The target is a bacterial RNA polymerase sigma factor, possibly a single domain of it: MGERNIDLELVRRVQGGERQAFDVLVLKYQHKVVKLVARYVSDQSEALDITQEAFLKAYRAIGKFRGDSAFYTWLYRIAINTAKNYLVAQSRRPLETDIDQQPPEQVEGPGRQSLRENATPENLLLRDEIETTVFSAIEALPEDLRTAITLRELEGLSYEEIALAMGCPVGTVRSRIFRAREAINNKLEPLLS

The starting binder is a nanobody, numbered sequentially along its chain: DVQLVESGGGLVQAGGSLRVSCAASGRTFSTNTMGWFRQAPGKEREFVAAINLLLGNTYYADSVKGRFTISRDSAKNTVYLQMNSLKPEDTAVYYCAAGPPILYSPGSEEGDYNYWGQGTQVTVSS

Structure prediction before any mutation:
């Protein structure tokens, strides 16, 4: 709760025109955002470029942030969407030289073929609804559940690392994540049925 | 609820390749992430790879990165693990697992998964 209040104060200062407050938010979150993006984009130079773009998008959109969610949740959503859009754009490029010399299984790898097949307008809308529903469900969770699932889902901490960070037994972490996922799944069920 | 059936295991020489498959059936809205784990004799089960079936994101253990590729056939609700440049230390029972709909979870913990297959043996001879 203290982290959320500190971030909200910085956000209000940025919204009021104080650009330097945004630099504080970048300093606070840049390493976490790079780590998040690097889980989806293997090239480190690309991950840094995507991270920079995500912060630029966040800066441009910060006037629309209402405090409905924690700033880090809102920021991570932008970073993931930026990485996702990068991957979709890559899958739409012609593959003239690589296709002729690669085995079919390698050409059908998840990064390129799956993104092309899933990039239809209907699929992109369903994915956006899923993502919006999951983030909204996370924000509605009780604090202990929300913290555990955020650390697991968005920051990628192991169950042992979460137990240390939250000061509780690993069994408690497992229970909190299970309950968080159950609540999220209940919200998703109408969209997927 | 969800049934997972692995196939494609076998014996292969070091440096060779093998593809294992996992077919999922049953209630799909609770199984939007599928992963592979493996257990070598005398060792704890360890994460190998995972794929989110809605978003297509993939994740790999460091020990297999660049050698293994996880992929899917959404029409058949099947996930594949293509294993190239196999080493004797890749010898293990490979388990398929499936878990709830999660955005960008790495899927690297056993606790991330609700359903498990019975496993398929992969043996890499030296």

All structures and binding outcomes described here come from computational prediction, and none has been measured.

The first variant replaces Y with Q at position 104, in the binder's CDR3. Y104 rests against the target's I80 and hydrogen bonds to E131 and, through its backbone, to E153. One would expect this variant to bind far more weakly than the template (the best design so far, here the starting nanobody). The prediction no longer settles on a reliable binding arrangement, so the cause cannot be traced to particular contacts.

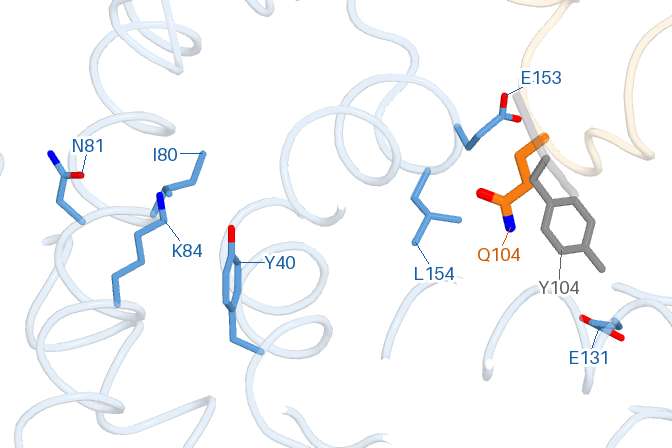
Y to Q at position 104 near the target's I80, E131 and E153, with the old side chain in gray, the new one in orange and target residues in blue. In every panel, a dashed line is a polar contact in that particular model; the discussion ignores those that don't recur across predictions.

The next replacement is Y to P at position 104, again removing the ring that lies against the target's I80. Predicted binding gets much worse, and this complex is also too uncertain to interpret. Proline restricts the backbone and has no amide hydrogen to donate, but since glutamine fares badly too, the starting loop may simply depend on its tyrosine. Y104 stays in the template.

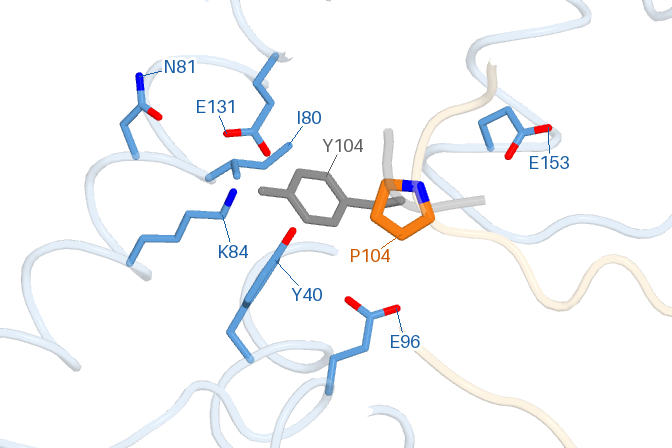
Y to P at position 104, with the target's I80, E131 and E153.

Earlier in CDR3, P101 lies against the target's N185. With P to F at position 101, the binder's predicted hold is essentially unchanged. The binder shifts, and the phenylalanine reaches a hydrophobic patch formed by the target's I130, V134 and L188, while the binder's S108 loses its hydrogen bond to R152. The new packing plausibly offsets the loss of that bond and of proline's rigidity. The replacement is not kept.

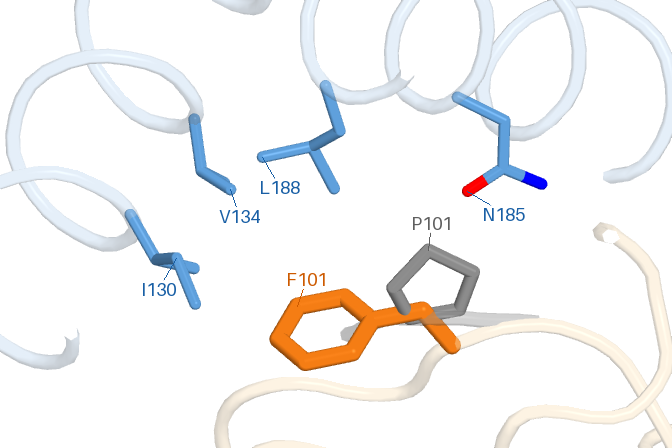
P to F at position 101, with the target's I130, V134, N185 and L188.

The neighboring binder residue, P100, only grazes the target's R181. Owing to P to G at position 100, the modelled complex strengthens. Glycine makes no more contact than proline did, but the binder repositions and its P101 comes to rest on R181. Meanwhile its F29 leaves the target's L192, and the hydrogen bonds from S108 to R152 and from E109 to the Y159 backbone disappear. These contacts do not explain the gain; glycine may let CDR3 take a more favorable shape. G100 enters the template.

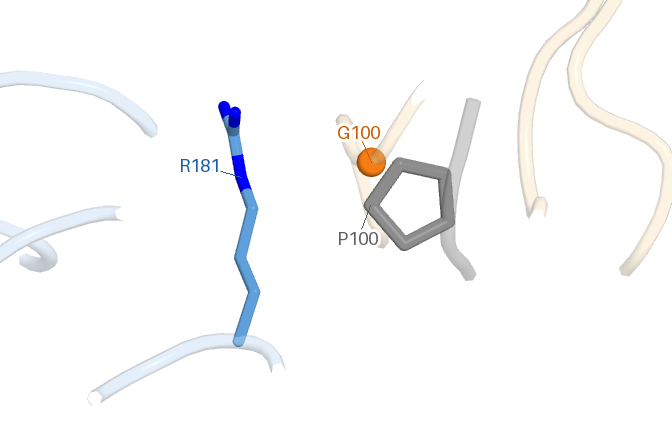
P to G at position 100, beside the target's R181.

Next comes G to D at position 100, where the glycine has only marginal contact with the target's R181. Set against the template, this variant is a weaker predicted binder. The aspartate presses against R181 without forming a salt bridge, and as the binder moves, its L54 in CDR2 loses contact with the target's I130. Since both proline and aspartate rank below glycine, this position probably benefits from backbone freedom or a lack of bulk. G100 is retained.

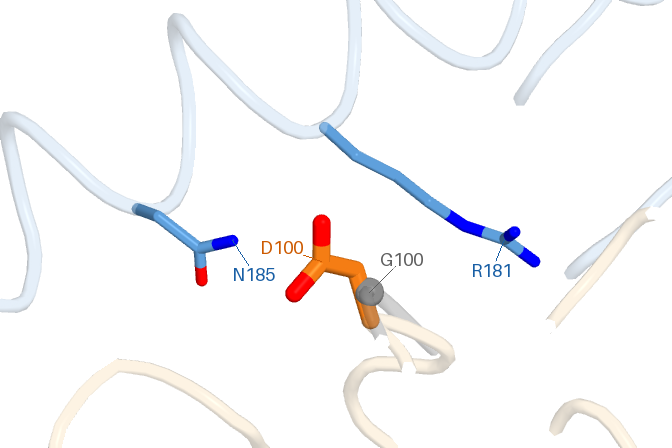
G to D at position 100, with the target's R181 and N185.

Further along CDR3, G111 engages the target through a backbone hydrogen bond to Y159. After G to R at position 111, predicted binding is better than that of the template. The arginine preserves that bond, lies along the target's Y159, V170 and R174, and forms a salt bridge with E160. A long side chain with a positive tip likely suits this surface because it offers both packing and charge pairing.

The binder also adjusts elsewhere: E109 regains its bond to the Y159 backbone, the D112 backbone bonds to R181, and N114 meets the target's F178, although L103 moves off E131. R111 is carried forward.

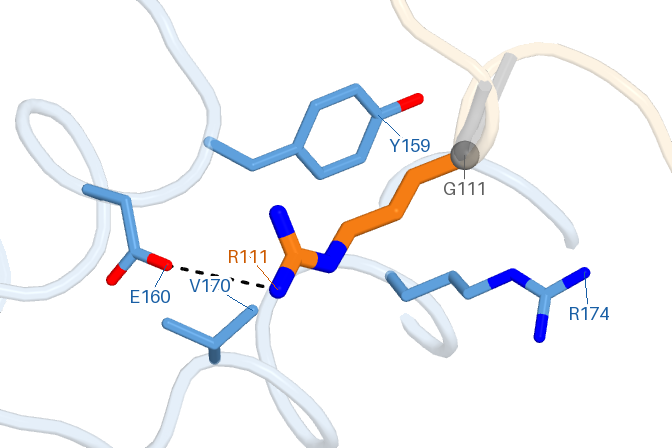
G to R at position 111, with the target's Y159, E160, V170 and R174.

The following variant combines Y to D at position 104 with E to D at position 109. In the current template, Y104 touches the target's I80 and makes a backbone hydrogen bond to R39. E109 lies against R152, S158 and Y159, with a salt bridge to R152 and a hydrogen bond to the Y159 backbone. One would expect this variant to bind more tightly than the template.

D104 merely brushes the target's R39 and Y40, while D109 keeps the salt bridge and the packing on Y159. In the shifted complex, the binder's D112 settles against R181, but L55 loses a backbone bond to R127, S105 leaves E153 and R111 leaves V170. The contacts offer no clear explanation, and neither replacement can be credited alone. Tyrosine at 104 is evidently dispensable in this setting, despite the earlier results with glutamine and proline. Both aspartates join the template.

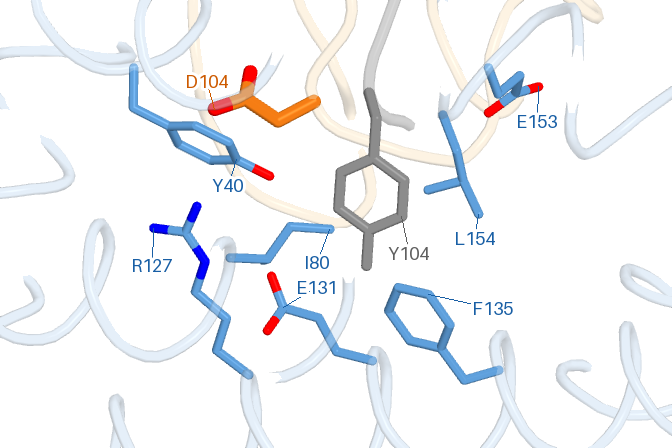
Y to D at position 104, with the target's Y40, I80, E131 and E153.

The binder's P101 now has only slight contact with the target's E153 and R181. When it comes to P to L at position 101, predicted binding gets much worse. Leucine is just as peripheral, but the binder moves, its I102 loses a backbone hydrogen bond to E153, and R27 in CDR1 loses a salt bridge to E182. Proline may help shape the loop, and leucine finds no compensating packing of the kind phenylalanine found in the starting design. P101 stays.

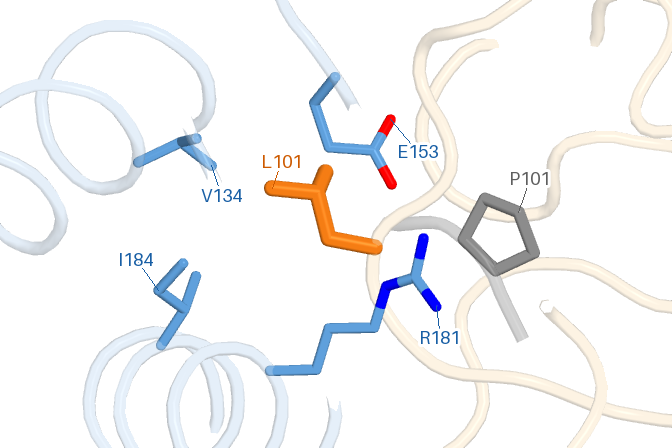
P to L at position 101, with the target's V134, E153, R181 and I184.

In CDR2, G56 sits just within reach of the target's S114. With G to D at position 56, the modelled hold on the target is about the same. The aspartate finds no lasting partner, suggesting that this position lies at the margin of the interface, where a charge can remain in solvent. The template keeps G56.

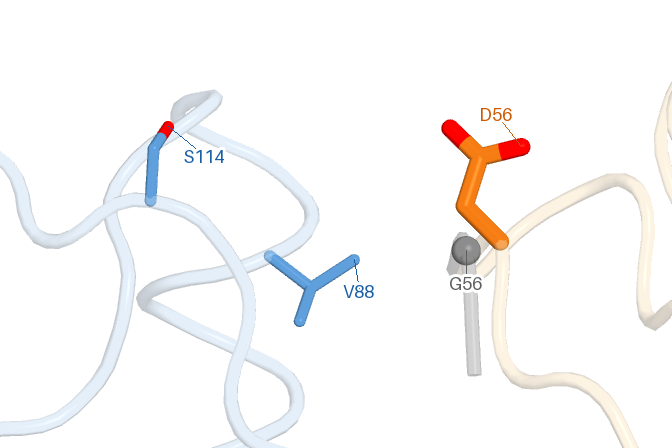
G to D at position 56, with the target's V88 and S114.

Back in CDR3, L103 nestles against the target's V134, F135 and L154, and its backbone hydrogen bonds to E153. Owing to L to G at position 103, the predicted complex weakens. The backbone bond survives, but the hydrophobic packing is gone, and the binder shifts so that its L55 leaves the target's R127. Leaving this nonpolar patch uncovered is the likely cost, and L103 is retained.

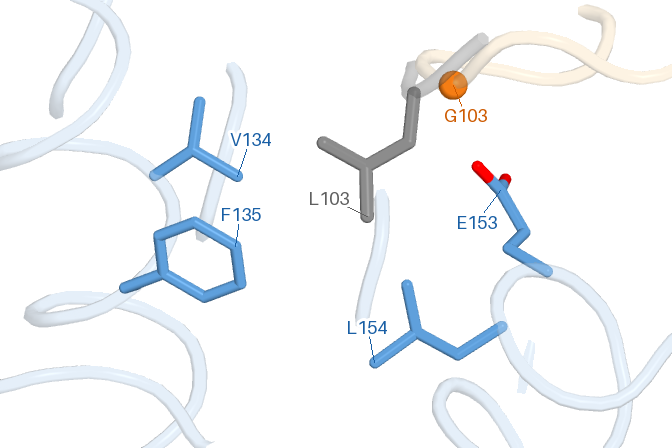
L to G at position 103, with the target's V134, F135, E153 and L154.

Another replacement at this site, L to A at position 103, trims the side chain that meets the target's V134, F135 and L154 to a methyl group. Set against the template, this variant is predicted to be a weaker binder. Alanine keeps the backbone bond to E153 and touches that residue, but falls short of the hydrophobic patch. Together with the glycine result, this points to lost side-chain bulk more than to added flexibility. Leucine stays.

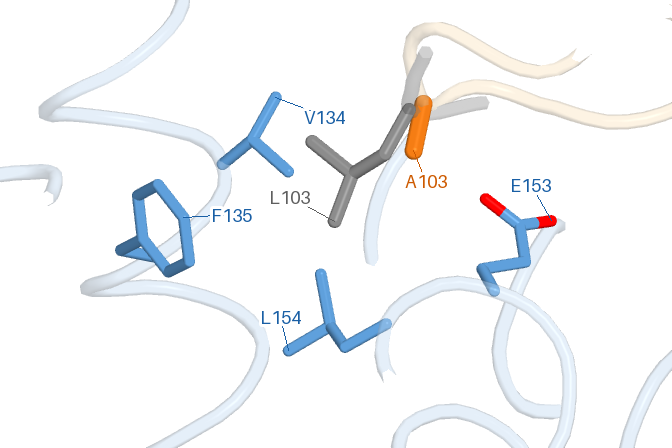
L to A at position 103, with the target's V134, F135, E153 and L154.

Near the start of CDR3, G99 scarcely reaches the target's R181. After G to L at position 99, computed binding is on par with that of the template. Leucine lies against the target's R181, E182 and N185. As the binder adjusts, hydrogen bonds form from its G100 backbone to R181, from N114 to the F178 backbone and from Y115 to E182, while D109 slips off Y159. The added contacts bring no clear benefit, perhaps because leucine covers polar groups that would otherwise be hydrated. The replacement is not adopted.

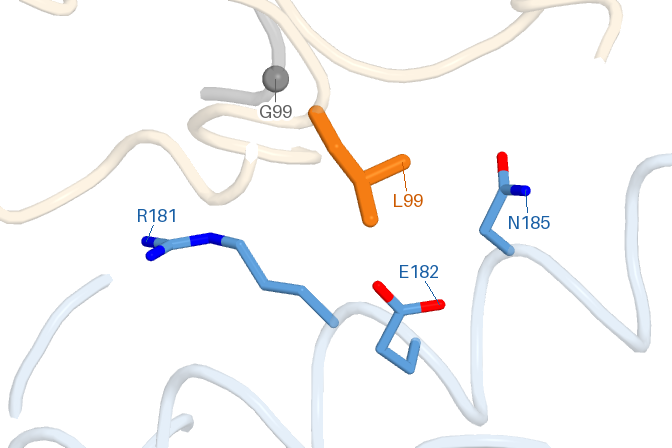
G to L at position 99, with the target's R181, E182 and N185.

The next variant has D to T at position 112 in CDR3. D112 forms salt bridges with the target's R152 and R181, hydrogen bonds to Y159, packs against Y159 and R181, and also bonds to R181 through its backbone. One would expect this variant to bind far more weakly than the template. Threonine still hydrogen bonds to Y159 and R181, and the binder's G99 gains a backbone bond to R181, but the salt bridges vanish and D109 moves off Y159. A neutral hydroxyl apparently cannot stand in for a negative charge between these arginines. D112 is kept.

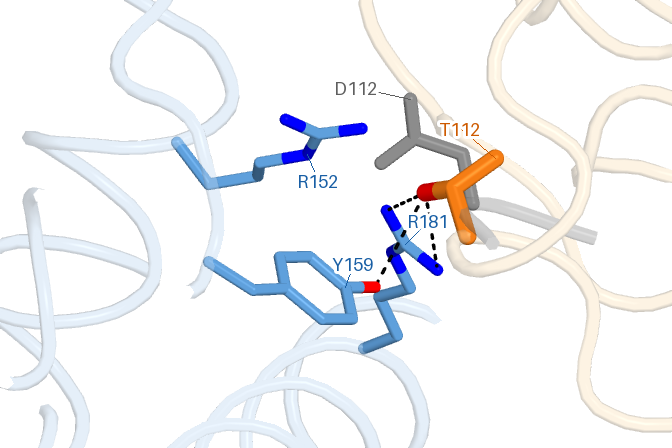
D to T at position 112, with the target's R152, Y159 and R181.

Outside CDR3, one variant pairs R to L at position 27 with L to A at position 55. R27, in CDR1, makes a salt bridge with the target's E182 and a hydrogen bond to N186, while L55, in CDR2, leans on R127 and E131. With this pair, predicted binding gets worse. The binder shifts, and neither new residue maintains contact with the target. Leucine cannot supply arginine's polar bonds and alanine is probably too short, but their shares of the loss cannot be separated. Neither is kept.

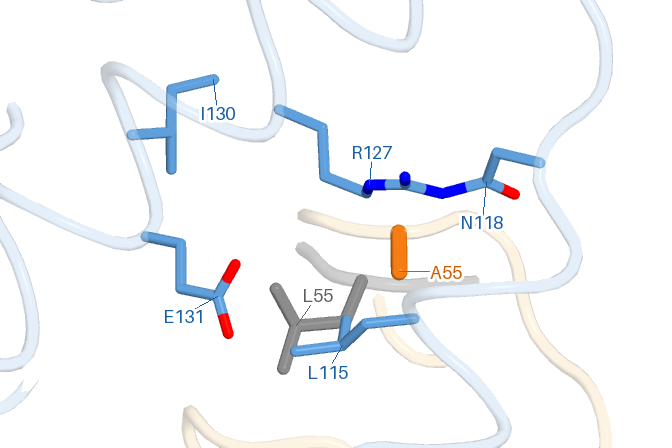
L to A at position 55, with the target's R127, I130 and E131.

Another pairing is D to E at position 109 with R to E at position 111. D109 forms a salt bridge with the target's R152 and touches Y159. R111 packs along Y159 and R174, bonds to Y159 through its backbone and pairs with E160. With these replacements, the binder's predicted hold loosens.

E109 only skims R152. E111 stays against Y159 and forms a salt bridge with R174, but loses the backbone bond and the pairing with E160, and the binder's D112 no longer packs on R181. The new salt bridge seems insufficient to repay these losses, though either replacement could be responsible. The template is unchanged.

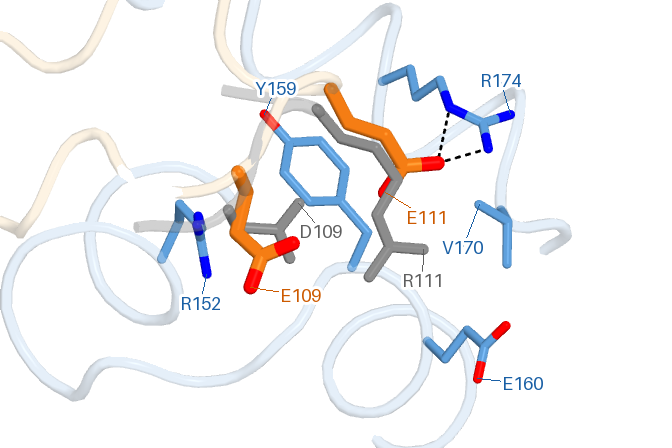
D to E at position 109 and R to E at position 111, with the target's R152, Y159, E160 and R174.

The replacement P to T at position 101 again removes the proline that lightly touches the target's E153 and R181. As a result, the modelled complex weakens greatly. Threonine makes the same faint contacts, so they do not account for the drop. As with leucine, the likely cost is losing proline's control of the loop without gaining any packing. P101 remains.

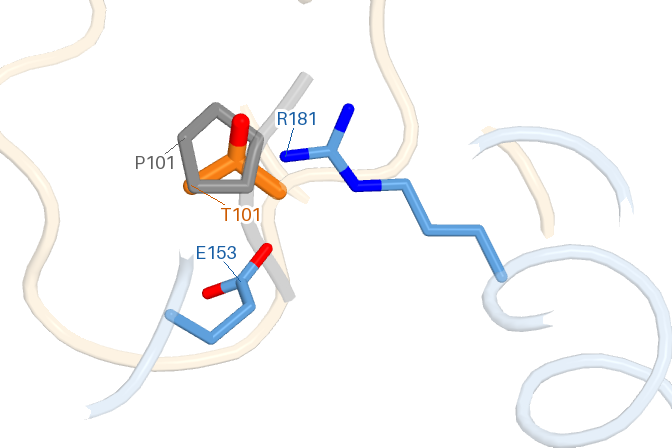
P to T at position 101, with the target's E153 and R181.

A further variant combines G to S at position 99 with L to D at position 103. G99 is only loosely near the target's R181, whereas L103 covers V134, F135 and L154 and bonds through its backbone to E153. Set against the template, this variant is a far weaker predicted binder, and no dependable arrangement of the complex emerges. A negative charge on a hydrophobic patch beside the acidic E153 is a plausible cause, but the serine's contribution is unknown. Neither replacement is carried forward.

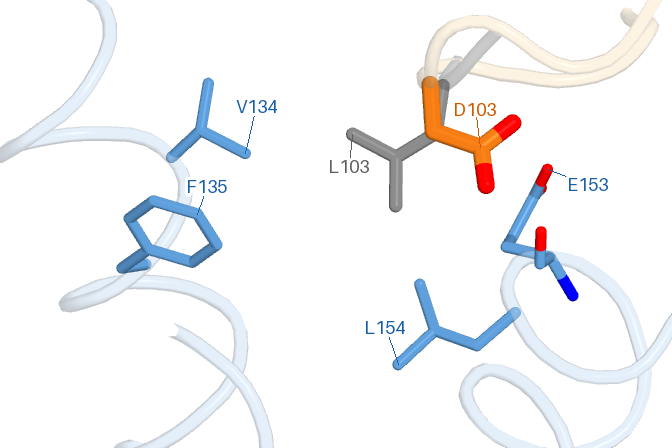
L to D at position 103, with the target's V134, F135, E153 and L154.

The best design overall carries P to G at position 100, Y to D at position 104, E to D at position 109 and G to R at position 111. It is predicted to bind far better than the starting nanobody, with a confidently modelled interface.

Its sequence is: DVQLVESGGGLVQAGGSLRVSCAASGRTFSTNTMGWFRQAPGKEREFVAAINLLLGNTYYADSVKGRFTISRDSAKNTVYLQMNSLKPEDTAVYYCAAGGPILDSPGSDERDYNYWGQGTQVTVSS

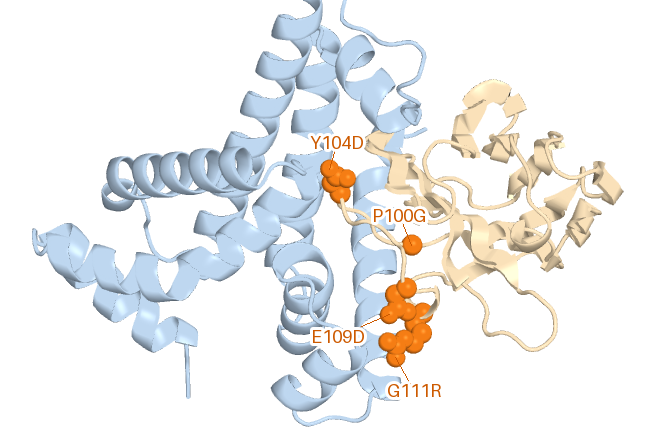
The whole final complex, with the target in pale blue, the binder in pale orange and the side chains that differ from the start as orange spheres.

Against this target, the predictions favor a CDR3 that combines hydrophobic packing with well-placed charges. The binder's I102 lies against the target's V134, R181 and I184, L103 covers V134, F135 and L154, and both backbones hydrogen bond to E153. Position 103 calls for a sizable nonpolar side chain. Position 112 favors a negative charge to meet R152 and R181, supported by D109 at R152, and position 111 favors arginine reaching along Y159 to E160. Glycine at 100 and proline at 101 appear to matter through loop shape. Around this core, the binder's R27 pairs with the target's E182, F29 and L54 meet L192, L55 meets R127 and E131, and N114 meets F178.

The predictions argue against shrinking L103, neutralizing D112, putting leucine or threonine at 101, or giving up R27 and L55 together. They also disfavor glutamates at 109 and 111 in combination. Position 104 appears to depend on context, with aspartate favored only as tested alongside D109. Aspartate at 56 and leucine at 99 offer no clear advantage, and added contacts alone are a poor guide to predicted binding.